The target is a transporter-associated domain-containing protein from Megamonas funiformis, and the sequence used may represent only one domain of it.

Target sequence: MPSIDDEDEDPQIIERQDGTWLVDGLISIEEFKEKFDIEELPEEDRDHFHTLGGFVVSYLGHIPTASEHFVWDEFRFEVVDMDRVRVDKILITRIPAPEEPLE

Starting binder, an 86-residue minibinder: NNYLKRLRKIFKFIEQAGFFLGPKTAKKIRKKVEAKISEEIVDLALEAYELVKDAVEEKDKAGLLSDDELVYLKAIMRQILDLINQ

Predicted starting complex, target first:
């Protein structure tokens, strides 16, 4: 079947049952920031990345392998899939805020 | 014919000649050849780096590289410099 009218060519954010997000590396950085309520990412003053994959490479400073990760702010970014030199899929986990003593 | 086969043949030549020249002489020759190969590898890596850098600059000036591609290329070029300095 050659013809499909689905939009499966668009970069996606897929929320998993465990509350993590599987995010396409080609998602625009603006869409990613909007989804996760981020005003500014680190490295924006050094690099002009336009995709989440570009941000990941900028932050790490090298082309990663699958399973590499880093933490910034309240988020953990883990590379889960590579397409040659491009970051293909990133697992996003929101790290719980420290428990507040004023409960 | 591949590079690694040629290297093996060079060191076999040194070993065979060393049978008649003595192990001390063979060791000296081997060390000099190893040092030269290491120097040539670094020089080649630096030359490759400069060629890639020039090509990136040319394509960038022509508007043929996106900003994301430049970010990836920067990371790639950093990796080779790190390897050269190891």
């Amino acid at each position: 079947m050659p013809s499909i009218d689905d939009e499966d060519e668009d970069p996606q954010i897929i929320e998993r049952q465990d509350g993590t997000w599987l995010v396409d590396g080609l998602i625009s950085i603006e869409e990613f920031k909007e989804k996760f309520d981020i005003e500014e990412l680190p490295e924006e003053d050094r690099d002009h990345f336009h995709t989440l994959g570009g941000f990941v490479v900028s932050y790490l400073g090298h082309i990663p392998t699958a399973s590499e990760h880093f933490v910034w702010d309240e988020f953990r970014f883990e590379v889960v899939d590579m397409d040659r030199v491009r970051v293909d899929k990133i697992l996003i986990t929101r790290i719980p805020a420290p428990e507040e003593p004023l409960e | 014919n591949n590079y690694l086969k040629r290297l093996r043949k060079i060191f076999k030549f040194i070993e065979q000649a060393g049978f008649f020249l003595g192990p001390k002489t063979a060791k000296k020759i081997r060390k000099k050849v190893e040092a030269k190969i290491s120097e040539e590898i670094v020089d080649l890596a630096l030359e490759a780096y400069e060629l890639v850098k020039d090509a990136v600059e040319e394509k960038d000036k022509a508007g043929l590289l996106s900003d994301d591609e430049l970010v990836y290329l920067k990371a790639i070029m950093r990796q080779i410099l790190d390897l050269i300095n190891q």

The target's site comprised the stretch from R46 to T51, a helix carrying G54, V57 and S58, the loop G61 to I63, and a loop and strand running from R84 to V87. Nothing was measured at the bench: every structure and outcome here is a computed prediction. Each trial mutated the template, meaning the best binder up to that point. The starting binder had no reliable predicted position on the target.

## Trial 1

D67S + D68N + V71L + R78Q ranked worse than the template. These mutations removed three charges from binder helix 4 and enlarged a valine. Neither design docked convincingly, so no contacts explained the difference.

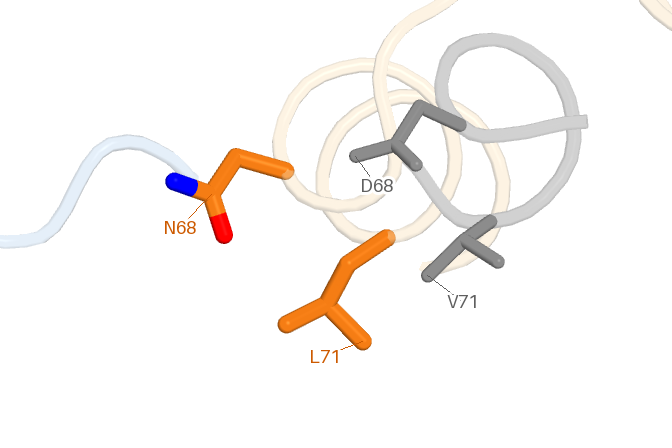
V71L and D68N with no target residue nearby, in the close-up colours of gray for old side chains, orange for new ones and blue for any target residues. Each close-up shows one of several predicted models, with close polar atoms joined by dashes; only those that persist from model to model count as bonds in the text.

## Trial 2

D67S + D68L + Y72V + Q79N scored below the template. Helix 4 lost two acids and an aromatic ring, and the binder's position remained uncertain.

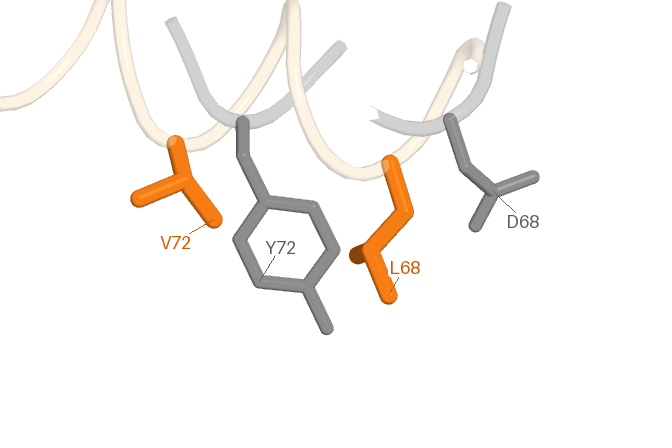
Y72V and D68L, with no target residue close enough to draw.

## Trial 3

Y72K + K74E + R78Q was a predicted loss. Redistributing charge along helix 4 again produced no dependable complex to interpret.

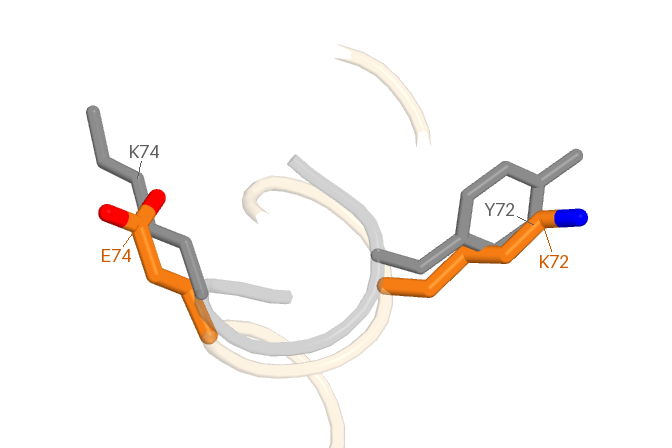
Y72K and K74E, without neighbouring target residues.

## Trial 4

E69D + A75Y + Q79N was predicted to strengthen binding greatly and became the template. A defined interface appeared, built largely on helix 4. Binder D69 formed a salt bridge with target R86, and N79 grazed target G61 and H62. Binder Y75 hydrogen-bonded to target R46 and D47 and lay against D47, V57, S58 and G61. The tyrosine had the broadest reach, but no mutation was tested alone.

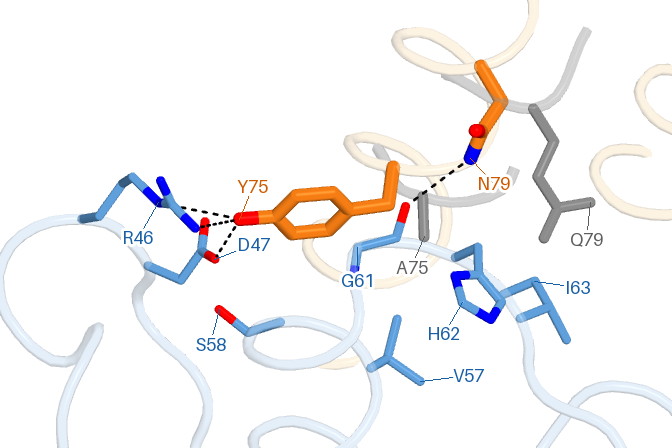
A75Y and Q79N beside target R46, D47, V57, S58, G61 and H62.

## Trial 5

D68L + Y75W + I76V + R78E scored far below the template, with no reliable docking. Binder D68 had hydrogen-bonded to the backbone of target H50 and T51 and to the T51 side chain, which leucine cannot do. The Y75 hydroxyl went too, and I76, which had touched target I63, was shortened. Any relief of repulsion between binder R78 and target R46 did not compensate.

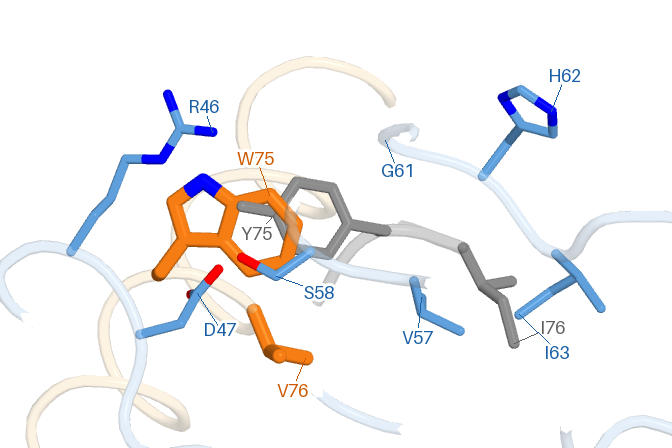
Y75W and I76V near target R46, D47, V57, S58 and I63.

## Trial 6

D67E + V71Q + I76L ranked much worse, leaving the binder's placement unresolved. Binder D67 had hydrogen-bonded to target H50, V71 had rested on target D47 and F49, and I76 on target I63. Two mutations were conservative, so either exact shape mattered or polar glutamine suited the F49 ring poorly.

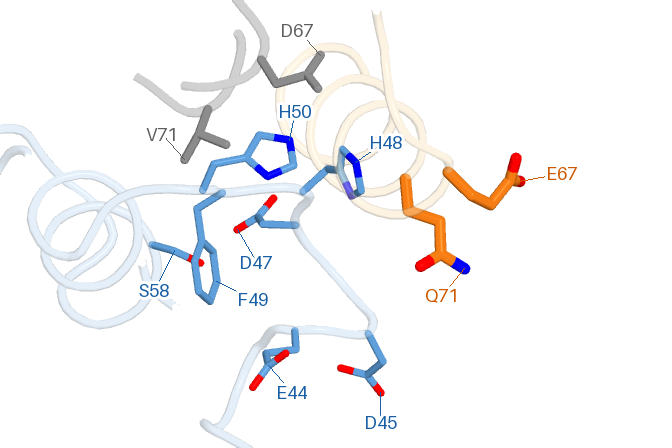
V71Q and D67E near target D47, H48, F49 and H50.

## Trial 7

D68E + V71R + Y72V + Y75E brought a large predicted loss and no defined interface. Binder Y72 had spanned target V57, I63, V85 and R86 while hydrogen-bonding to the V87 backbone. Valine has neither that reach nor a hydroxyl. The other mutations lengthened the acid at binder 68 and put charges against partly nonpolar surface.

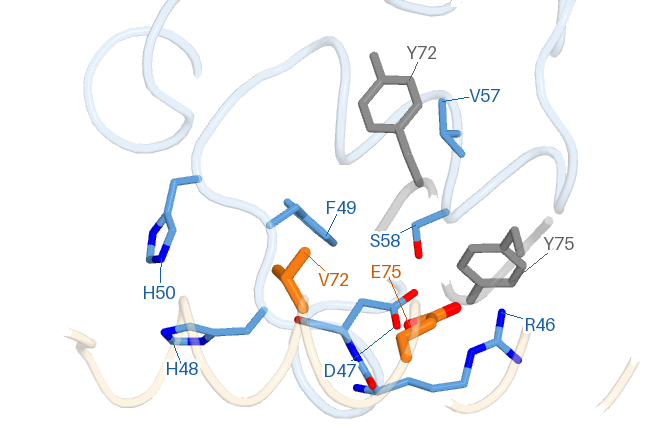
Y75E and Y72V near target R46, D47, F49, V57 and S58.

## Trial 8

F19L + F20M + Y72A + Y75R was predicted to weaken binding sharply. On binder helix 1, F19 had covered target R84, V85 and R86, and F20 had covered V85 and R86. Removing four aromatic rings at once probably cost too much packing, and the binder no longer settled in place.

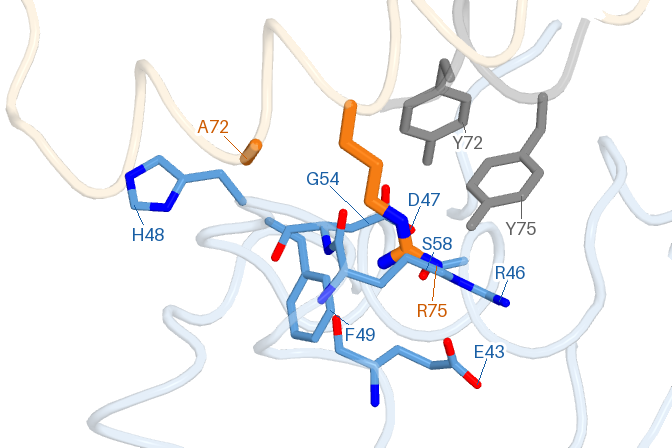
Y72A and Y75R near target R46, D47, F49, G54 and S58.

## Trial 9

Q16M + E40S + R78N ranked better and was carried forward. Binder Q16 had touched target I63, whereas the flexible, nonpolar M16 reached both I63 and V85. N78 made no lasting contact but removed a positive charge from beside target R46. Either could have helped. Binder position 40, in a loop, had no steady partner before or after.

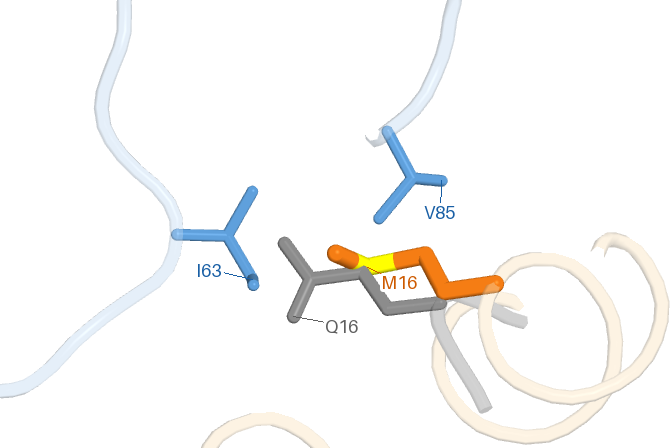
Q16M beside target I63 and V85.

## Trial 10

With F19E + F20E + D68A + Y75L, the design scored far below the template and lost its defined position. Two acids replaced the rings over target V85, alanine gave up the hydrogen bonds to target H50 and T51, and leucine could not keep the one to target D47. Their separate costs were unknown.

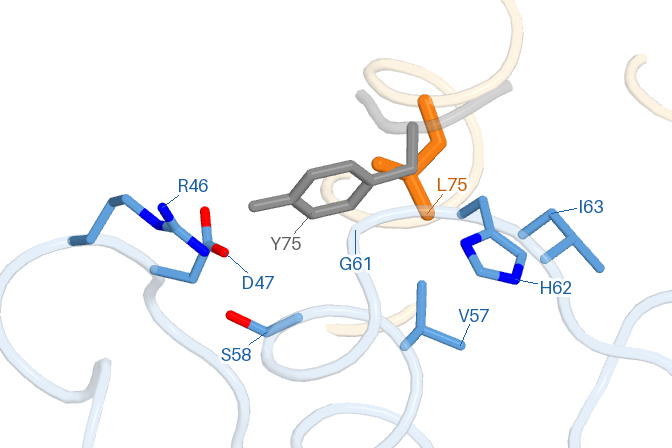
Y75L near target D47, V57, S58 and G61.

## Trial 11

D67S + V71Q + I76E ranked far worse, with no trustworthy complex. Binder D67 had lain against target H48 and H50, and serine may have been too short to replace it. Polar groups also displaced the nonpolar side chains facing target F49 and I63, a likely penalty.

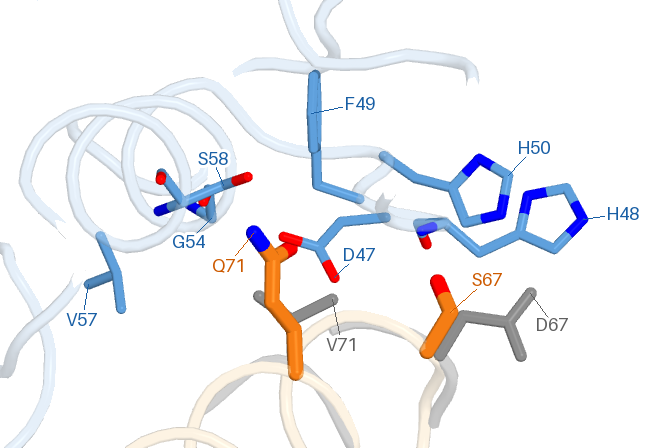
V71Q and D67S near target D47, H48, F49 and H50.

## Trial 12

F19Y + D67E + D69W + K74A was a heavy predicted loss, and docking became uncertain. Two salt bridges were removed, from binder D69 to target R86 and from binder K74 to target D47. That plausibly outweighed removing K74's charge from near target R46, although the mutations facing target V85 and H50 may also have hurt.

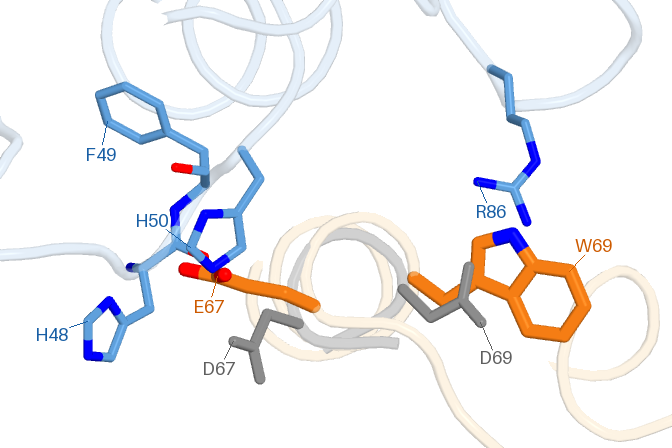
D67E and D69W near target H48, F49, H50 and R86.

## Trial 13

D68L + D69E + K74Y scored well below the template, again without a settled interface. The binder gave up the D68 hydrogen bonds and the K74 salt bridge. E69 restored the starting residue and kept the charge facing target R86, so this trial could not show whether acid length mattered.

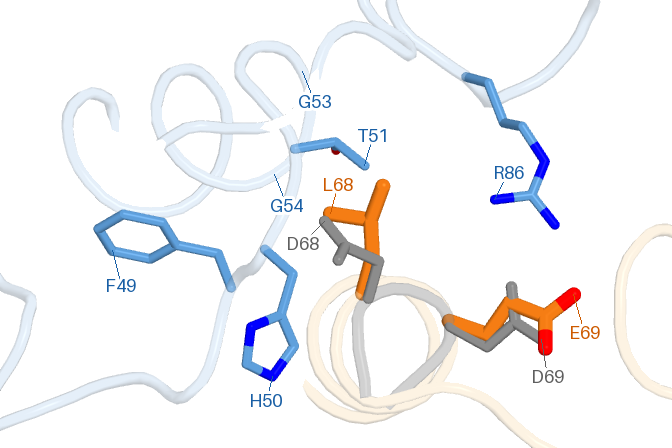
D68L and D69E near target F49, H50, T51 and R86.

## Trial 14

M16V + Y72W + K74E was predicted to weaken binding severely, and no reliable placement remained. Valine shortened the binder's reach toward target I63 and V85. Bulkier tryptophan lacked the tyrosine hydroxyl for bonding to the target V87 backbone, and glutamate put an acid where lysine had paired with target D47.

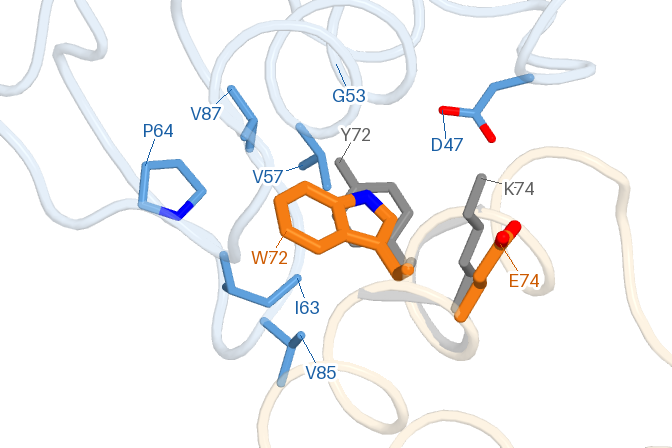
Y72W and K74E near target D47, V57, I63, V85 and V87.

## Trial 15

F19E + Y49K + Y75A + N85D scored above the template and replaced it. Binder E19 traded aromatic packing for a salt bridge with target R84 while still touching V85. A75 gave up the tyrosine's contacts and sat against target H62 and I63. Binder positions 49 and 85 made no steady contacts.

The fit also shifted: binder V71 gained target G54, V57 and S58, while D68 lost its bond to the target T51 backbone and Y72 left target I63. The smaller alanine may have allowed this. Y75 was evidently dispensable here despite its many contacts, and F19E, also present in trial 10, was tolerated with F20 and D68 intact.

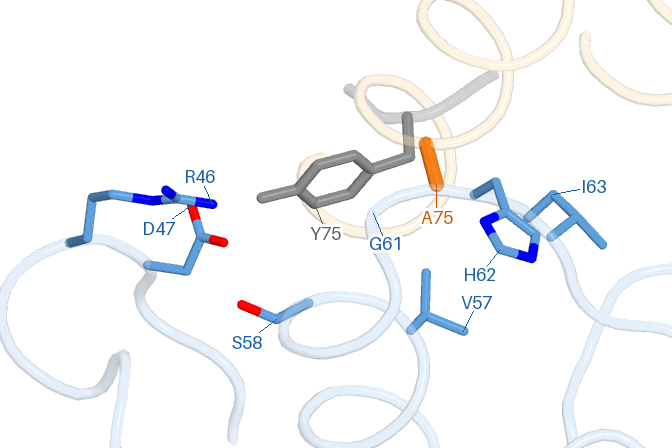
Y75A with target D47, V57, S58, H62 and I63.

## Trial 16

I10M + S38G + L46Y + L70K gave a predicted gain and became the template. None of these binder positions, spread over helices 1, 3 and 4 and a loop, held a steady contact before or after. Binder D68 regained its bond to the target T51 backbone, suggesting an indirect effect whose source was unclear.

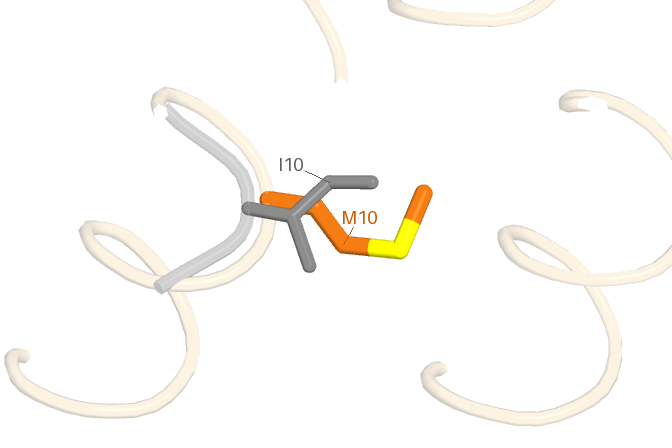
I10M, with no target residue close enough to draw.

## Trial 17

M16L + D68L + Y72S ranked much worse and lost the defined interface. Leucine kept binder position 16 nonpolar, so the likelier causes were the loss of D68's hydrogen bonds and of Y72's ring, which had covered target V57, V85 and R86.

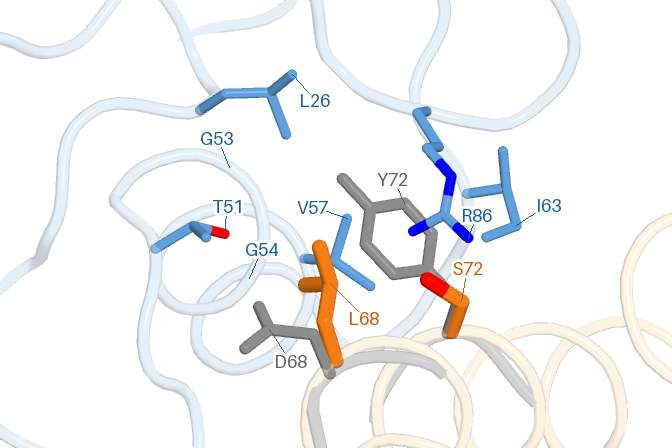
D68L and Y72S near target T51, G54, V57, I63 and R86.

## What the predictions favor

The best design came from trial 16, accumulating the changes of trials 4, 9, 15 and 16. It ranked far better than the start and had a confidently predicted interface.

Final sequence: NNYLKRLRKMFKFIEMAGEFLGPKTAKKIRKKVEAKIGESIVDLAYEAKELVKDAVEEKDKAGLLSDDDKVYLKAIMNNILDLIDQ

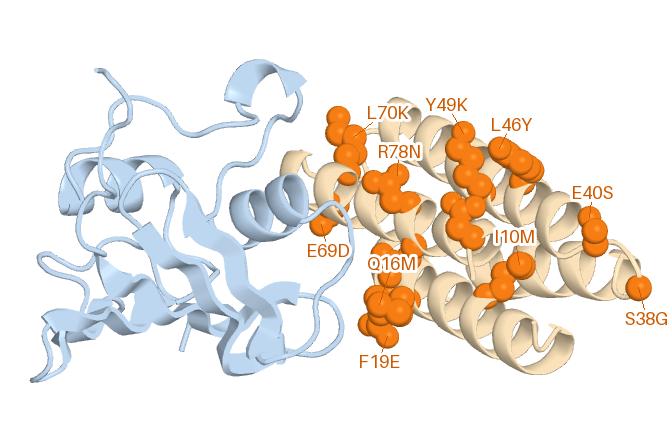
The final complex, with the target pale blue, the binder pale orange and side chains that differ from the start as orange spheres.

The predictions favored a helix anchored to the target's backbone: a short acid at binder 68 for target H50 and T51, and a tyrosine at binder 72 that bonded to target V87 and covered V57, V85 and R86. Every variant replacing either ranked worse, though always alongside other mutations.

Nonpolar side chains suited the neighbouring surface. Binder V71 faced target F49, G54 and S58, A75 and I76 met target I63, M16 spanned target I63 and V85, and F20 covered target V85 and R86. Charges were complementary, with binder E19 opposite target R84, D69 opposite target R86 and K74 opposite target D47. Short polar residues completed the interface: binder D67 bonded to target H50, and N78 and N79 to the backbone of target G61 and I63, respectively.

On this grouped evidence, the predictions argued against polar residues at binder 71 and 76, against removing the salt bridges at 69 and 74, and against resizing 67, 68 or 72. Position 75 did not need a large side chain, and the best-ranked design had alanine there.